# Mutating a minibinder against a Halomonas acetyltransferase

The binder covered a row of β-strands and the neighboring loops and helices on a GNAT family acetyltransferase from Halomonas. This surface mixed hydrophobic side chains with charged ones and exposed backbone.

Target sequence: MERLALQKMDDVRFAERLILGNMQADYMRHDMKWDSNQFAKSWLETTNYALKNGKQTIGLVRVKIQAELFYLIDLQVMESWRGQGVGSKVLDEVRYKAREANCVALRLKVFADSEAVQLYLRKGFQTVKQEGALLFMEARL

Starting binder, 68 residues: MTEEERKELIELMREFFSDPNVSEEYKEALRKAINKGASDEEILKALRHYKEWTRSSDPWPFKKKDEQ

This is the structural model for those sequences.
């Protein structure tokens, strides 16, 4: 598993299927309806990566830089690859990219009941604000 | 800093520090930056980005549930 890489990709339909497959239960639990038109607009505003293990796509990473702030918009790992430290390795790469871009902080939003919250806490994120079901988290660089 | 920017800074600071949903640790971090001499321009920049982040419809493409 030392072959993880982020490769820019342009397949918005694949990304939409992956996000919905991973997040459908969370969206339903929080009364959220997916809007494909809004997703397409968001896609144009982010840098979009396939998460690769060798030739195999195992996830999706979407990011956005605004001023000196690095936003992790999406981090999706396919179910068969969860629990293997993939998310942690991706966050290390995201932090490296943010430092190379001279950013001062990483920021993300996450559902407060998500298991990912513990990963982010271990990787140096702290909660800035909770609004309803959403945590706003930041790691200073 | 313009008069408009100064008024904006005052309003953003009031909004930030009065928001019960912001963690006390994060409020204290801003207080410490102010006490260490962060400029009004730096504080205004930080609060503008904070507002954009926390109030944007964000990158998640959701509609609110229809209330019928």
């Amino acid at each position: 598993m030392e072959r993880l890489a982020l490769q820019k990709m342009d397949d918005v339909r694949f990304a939409e299927r992956l996000i919905l497959g991973n997040m459908q239960a969370d969206y339903m639990r929080h009364d959220m309806k997916w809007d494909s038109n809004q997703f397409a607009k968001s896609w144009l505003e982010t840098t979009n990566y396939a998460l690769k293990n060798g030739k195999q796509t195992i996830g999706l990473v979407r990011v956005k830089i605004q001023a000196e702030l690095f936003y992790l918009i999406d981090l999706q790992v396919m179910e068969s690859w969860r629990g293997q430290g993939v998310g942690s390795k991706v966050l290390d790469e995201v932090r490296y990219k943010a430092r190379e871009a001279n950013c001062v902080a990483l920021r993300l939003k996450v559902f407060a009941d998500s298991e990912a919250v513990q990963l982010y806490l271990r990787k140096g994120f702290q909660t800035v604000k909770q609004e309803g079901a959403l945590l706003f988290m930041e790691a200073r660089l | 800093m313009t008069e408009e920017e100064r008024k904006e800074l005052i309003e953003l600071m009031r909004e930030f520090f009065s928001d019960p949903n912001v963690s006390e640790e994060y409020k204290e971090a801003l207080r410490k930056a102010i006490n260490k001499g962060a400029s009004d321009e730096e504080i205004l920049k930080a609060l503008r980005h904070y507002k954009e982040w926390t109030r944007s419809s964000d990158p998640w493409p959701f509609k609110k549930k229809d209330e019928q």

All structures and binding outcomes here were computed from models of the complex, not measured. Each round mutated the template, meaning the best design so far. Mutated positions always belong to the binder.

## Round 1: D66->P

D66, in the binder's C-terminal tail, had no steady contact. With proline in place, the target was predicted to be engaged as well as by the template, which was kept. Proline found no lasting partner either, which probably explains the tie.

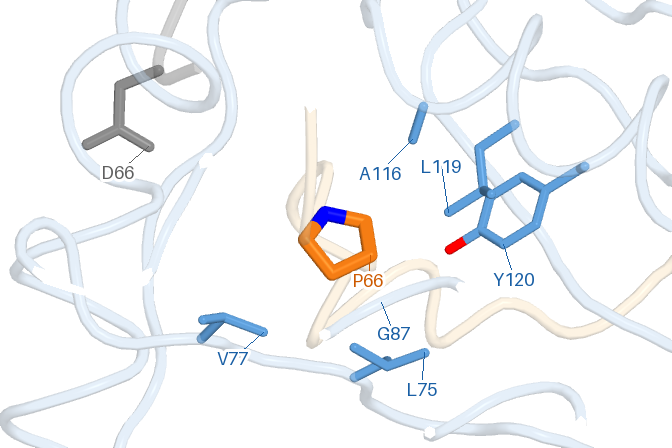
D66->P near target L75, V77 and Y120, with the old binder laid onto the new pose, the old side chain gray, the new orange and target residues blue. Here and below, any dashes link polar atoms that lie close in one sampled model; only those that persist from model to model count as bonds in the text.

## Round 2: E52->D + W53->L

In helix 3, E52 grazed target Q66, while W53 packed against target Y71, R107, V128, F136 and M137. The predicted outcome for binding was a steep decline. No reliable pose emerged. Leucine probably could not fill the indole's broad site, though the two mutations were not separated.

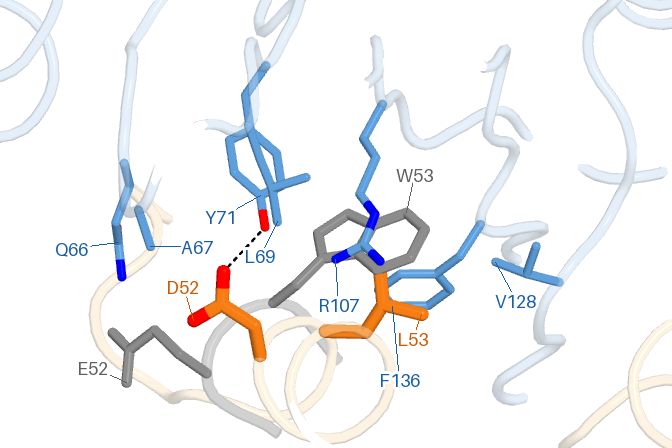
E52->D + W53->L with target Q66, Y71, R107 and F136.

## Round 3: Y26->Q + Y50->D + D58->T

Y26 hydrogen-bonded to target R107 and E138 and lay against V128. Y50 brushed target R107, V128 and K129, and D58 brushed K109. On a quick pass, the trio seemed to hurt predicted binding badly. The complex could not be modeled with confidence, possibly because two rings beside target V128 vanished together.

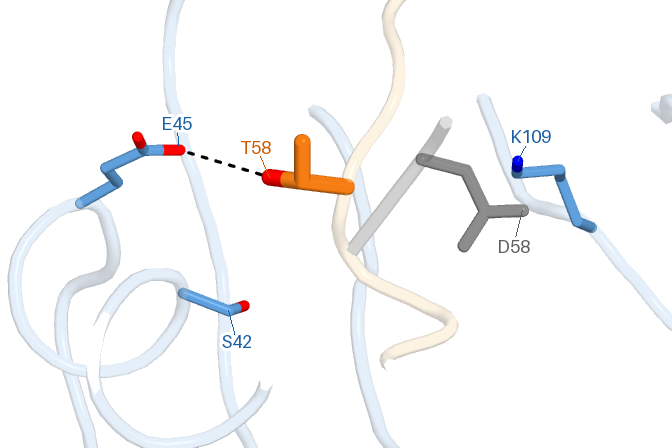
D58->T with target S42, E45 and K109.

## Round 4: F62->H + K64->P + K65->A

F62 rested on target Y27 and M32, K64 had no steady partner, and K65 formed a salt bridge with target D31. The mutant was predicted to engage the target as well as the template did, and was not kept. The pose shifted: H62 hydrogen-bonded to target Y27, and P64 met target L75 and Y120. The tail seemed able to trade one set of contacts for another.

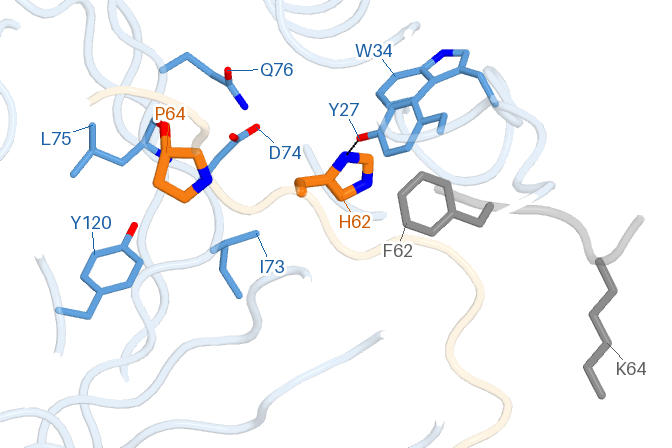
F62->H + K64->P near target Y27, W34, L75 and Y120, with the old binder laid onto the new pose.

## Round 5: A29->D

A29, in helix 2, made no lasting contact. The computed outcome for binding was an improvement, and this became the template. Aspartate hydrogen-bonded to target Q126 and formed a salt bridge with R140. The carboxylate probably helped by reaching polar partners that a methyl group could not use.

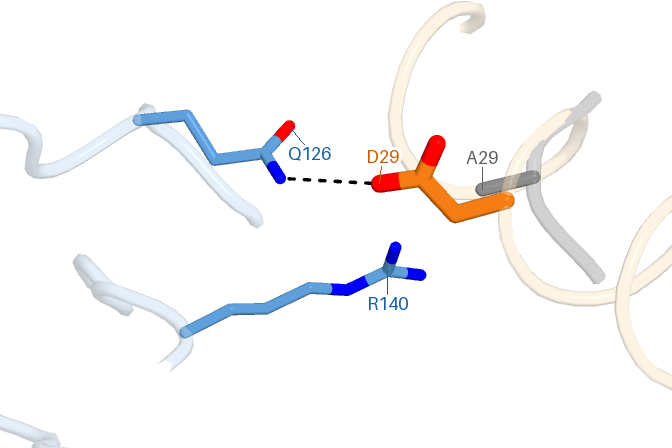
A29->D with target Q126 and R140.

## Round 6: K65->A

K65 had been paired with target D31. A quick pass suggested that alanine was neutral for predicted binding, so the template stayed. The pose moved and A65 settled against target L75. As in round 4, the salt bridge appeared dispensable.

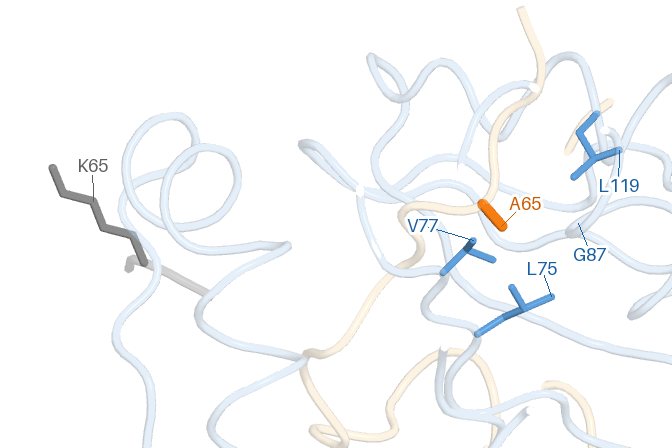
K65->A near target L75 and V77, with the old binder laid onto the new pose.

## Round 7: D58->E + F62->Y

D58 now bonded to the target's S42, K64 and K109 but sat near its like-charged E45. F62 lay along target K33, W34 and D35. With both mutations in place, predicted engagement matched the template's, and neither was kept. E58 lost the salt bridge to target K64 and Y62 moved to target M32. New backbone bonds to target K33 and D35 may have compensated.

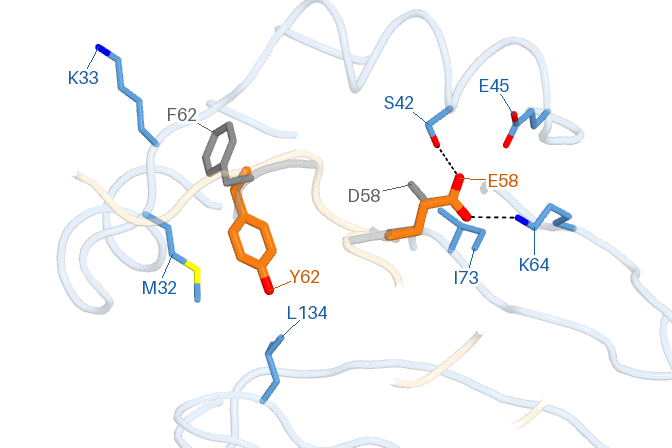
D58->E + F62->Y with target M32, S42, E45 and K64.

## Round 8: P59->A

P59 packed against target I73 and K109. The predicted outcome was no change in binding, leaving the template in place. Alanine only skimmed those residues, but the loop gained backbone bonds to target K33 and D35, perhaps offsetting the loss.

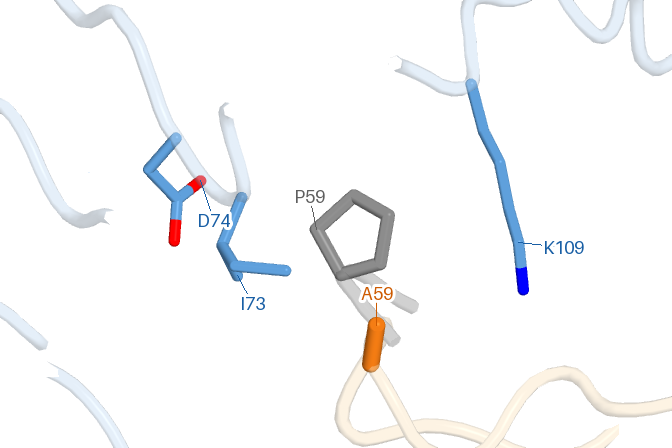
P59->A with target I73, D74 and K109.

## Round 9: E25->T + D58->Y

E25 grazed target Q126, and D58 held its polar contacts around target S42 and K109. On a quick pass, the pair seemed neutral for modeled binding and was dropped. T25 stayed marginal, while Y58 lay against target M32. The aspartate's network was apparently replaceable.

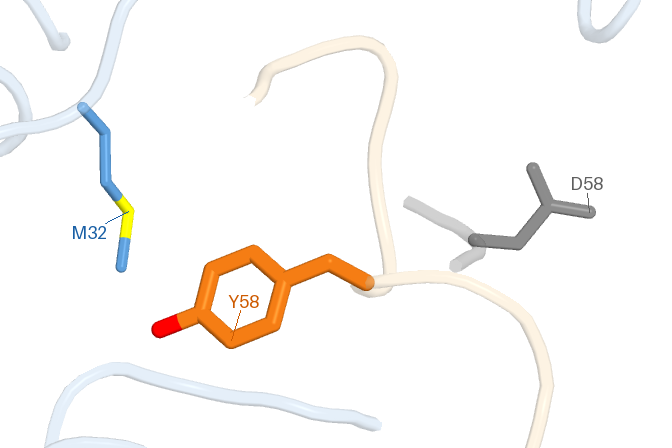
D58->Y beside target M32, with the old binder laid onto the new pose.

## Round 10: V22->I + Y26->A + K64->P

V22 lightly touched target V128 and K129, Y26 bridged target R107 and E138, and binder K64 had no steady contact. With these mutations, the target was predicted to be engaged far worse than by the template. I22 packed against target K129 and P64 stayed free, but A26 kept only the V128 contact. Losing tyrosine's hydrogen bonds was the likeliest cause, though it was not tested alone.

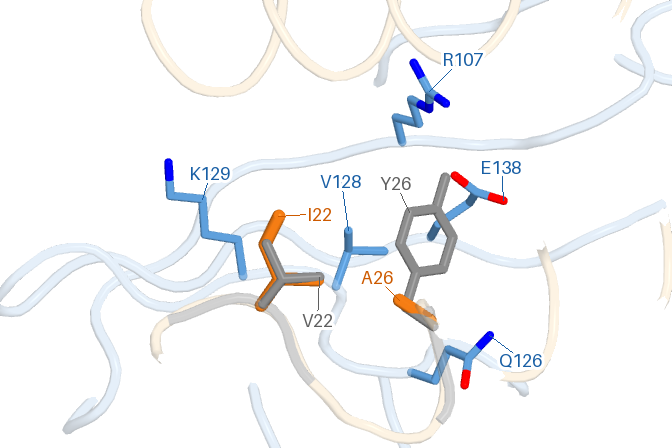
V22->I + Y26->A with target R107, V128, K129 and E138.

## Round 11: Y50->F + D66->P + E67->A

Y50 rested on target V128, while D66 and E67 had no steady partners. The predicted outcome was improved binding, and all three mutations entered the template. F50 packed against both V128 and K129 of the target, and the two tail positions remained unengaged. Removing the hydroxyl may have seated the ring better, but shedding two negative charges could also have mattered.

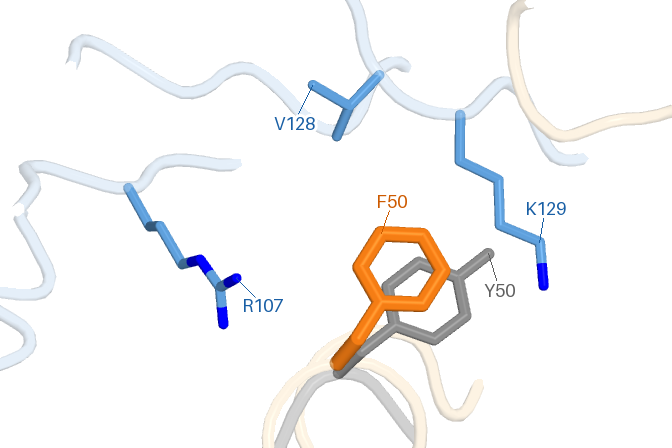
Y50->F with target R107, V128 and K129.

## Round 12: H49->W

H49, in helix 3, lay against target Q66, A67 and L69. A quick pass indicated that tryptophan hurt predicted binding. It touched the same three residues, but binder E52 lost its hydrogen bond to target Q66. The larger ring probably disturbed its neighbor while adding no partners.

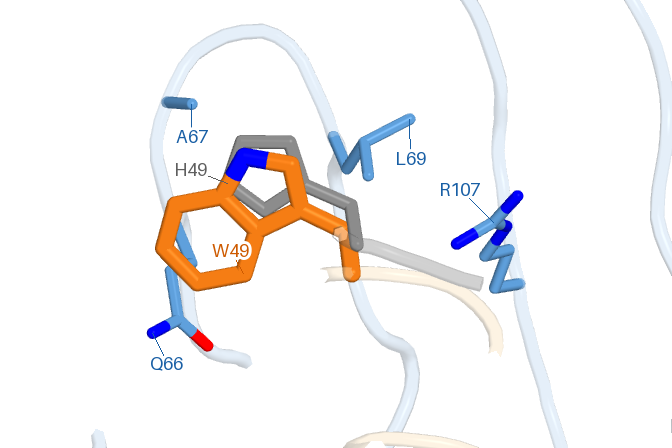
H49->W with target Q66, A67 and L69.

## Round 13: S23->T + P61->A

S23 hydrogen-bonded to the backbone of target T127 and V128. P61 packed against target W34 and F39 and made a backbone bond to D35. With both mutations, the target was predicted to be engaged better than by the template, and both were carried forward.

T23 kept serine's bonds and added packing against target T127, plausibly through its extra methyl. The pose shifted, with binder P59 taking up target W34, D58 pairing with target K109, and W53 reaching target L108. Either mutation could have supplied the gain.

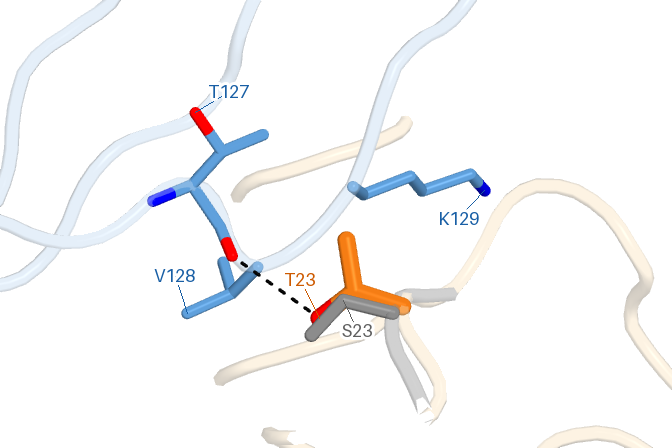
S23->T with target T127, V128 and K129.

## Round 14: N21->R + Y26->R + F62->Y

N21 lay against target K129 and made a backbone bond to Q130. Y26 still bridged target R107 and E138, and F62 now just grazed target M32. The computed outcome for binding was a large decline. R21 gained a salt bridge to target E131 and Y62 gained packing, but the arginines sat near target K129 and R107. Charge repulsion and the lost tyrosine bonds probably outweighed the additions.

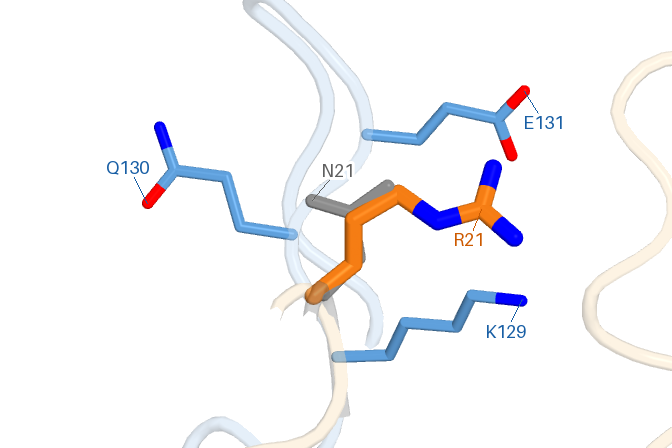
N21->R with target K129, Q130 and E131.

## Round 15: F50->V

F50 packed against target V128 and K129. On a quick pass, valine seemed to hurt predicted binding severely. It only brushed target R107, and binder T23, H49 and W53 each lost a contact. This single mutation suggested that hydrophobicity was insufficient without the ring's reach.

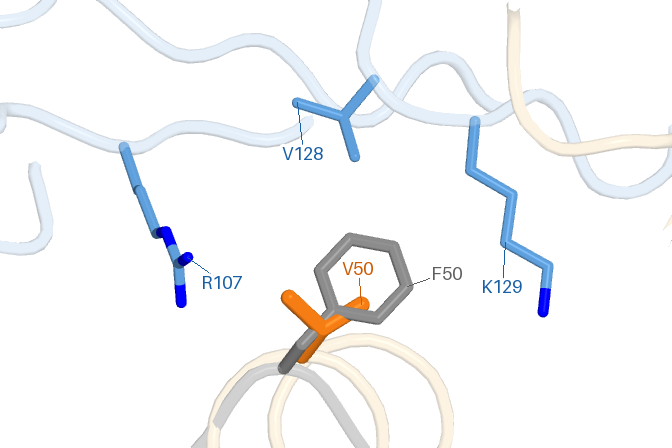
F50->V with target R107, V128 and K129.

## Round 16: W53->Y + F62->L

W53 spanned six target residues, including V128, and F62 skimmed target M32. With this pair in place, predicted engagement was worse than the template's. In a shifted pose, Y53 hydrogen-bonded to the backbone of target L108 and M137 but left V128, while L62 met target W34. The new bonds may not have repaid the lost indole packing.

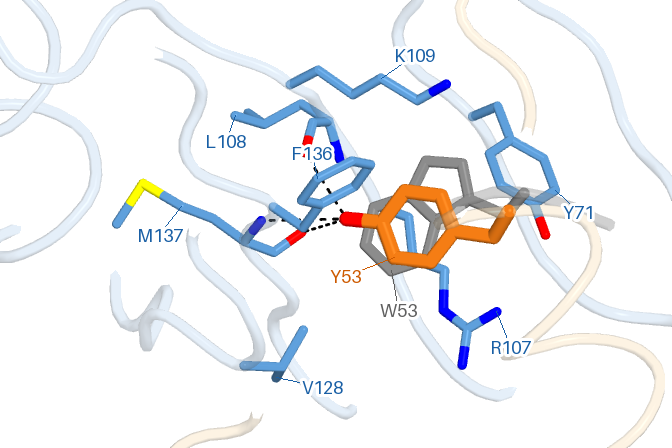
W53->Y with target Y71, L108, V128, F136 and M137.

## Round 17: H49->E + F50->Y + F62->W

H49 contacted target Q66, A67 and L69, F50 covered target V128 and K129, and F62 was marginal. The predicted outcome was a sharp fall in binding. E49 kept only L69 and Y50 only V128, while W62 spread over target Y27, M32 and L134. Added tail packing apparently could not make up for a loosened helix 3.

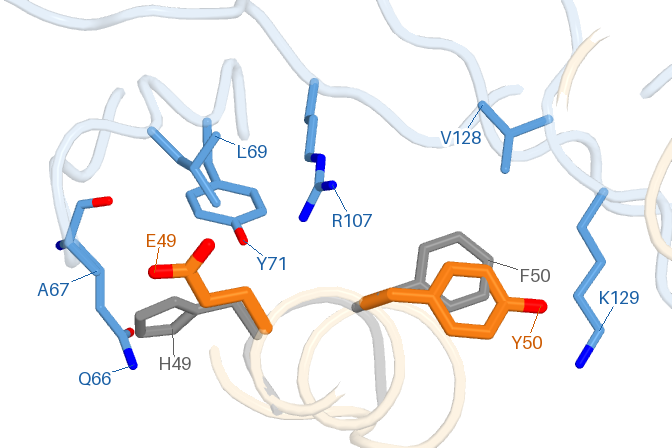
H49->E + F50->Y with target Q66, L69, V128 and K129.

## Round 18: S57->Q

S57, in the loop after helix 3, grazed target Q38. A quick pass found glutamine neutral for predicted binding, so the template stood. The longer side chain packed against Q38, a contact probably too peripheral to matter.

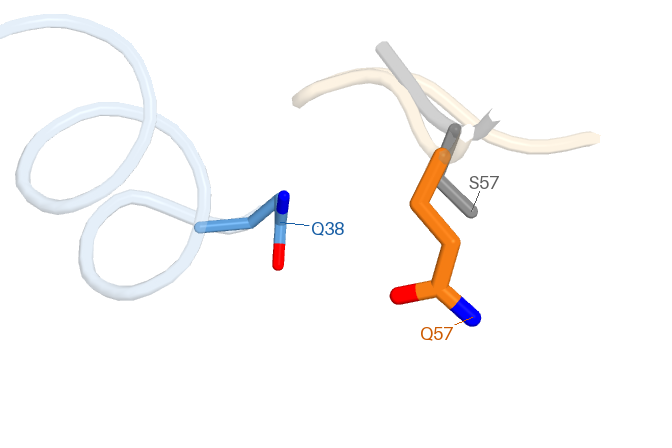
S57->Q with target Q38.

## Round 19: F50->Q + T54->V

F50 lay on target V128 and K129, and T54 on target K129 and F136. With both replaced, the target was predicted to be engaged far worse than by the template. V54 preserved threonine's contacts, but Q50 made only glancing ones, and binder Y26 let go of target E138. Loss of the ring was the likelier cause, in line with round 15.

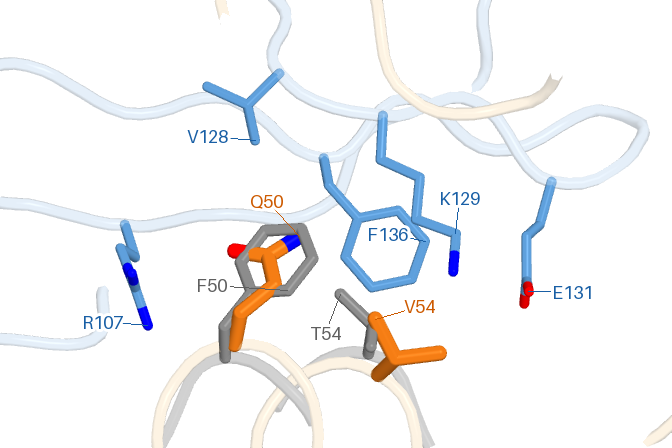
F50->Q + T54->V with target V128, K129 and F136.

## The final design

The best design came from round 13 and carried S23->T + A29->D + Y50->F + P61->A + D66->P + E67->A. Its modeled interface was confident, and its predicted binding was far better than the starting binder's.

Final sequence: MTEEERKELIELMREFFSDPNVTEEYKEDLRKAINKGASDEEILKALRHFKEWTRSSDPWAFKKKPAQ

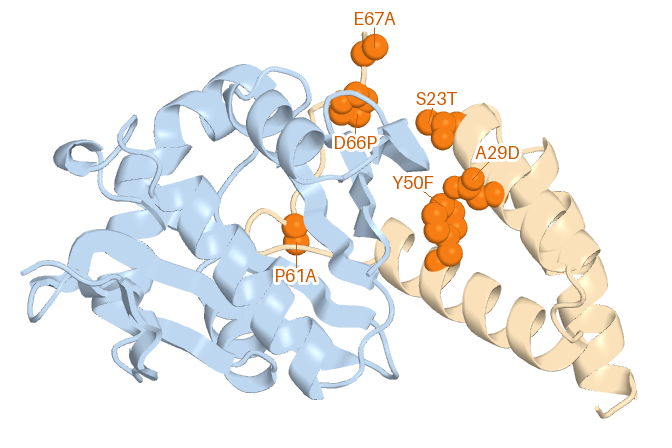
The whole final complex, with the target pale blue, the binder pale orange and side chains differing from the start as orange spheres.

## What this target wants

The predictions favored three aromatic binder residues around target V128: tyrosine at 26 to bond with target R107 and E138, phenylalanine at 50 to reach target K129, and tryptophan at 53 to span target Y71 through F136. Only position 50 was mutated alone, so the case for the other two rested on combined mutations.

Around this core, the models favored backbone pairing from binder 21 and 23 to the target's T127–Q130 strand, with a small hydroxyl side chain at 23. They preferred aspartate at 29, whose bond to target Q126 persisted although the R140 salt bridge did not, and histidine over tryptophan at 49. The binder's loop and tail from 57 onward tolerated varied side chains, and extra contacts there did not reliably improve predicted binding.

The predictions argued against shrinking the core aromatics, replacing them with polar or charged residues, or placing positive charge beside target R107 and K129.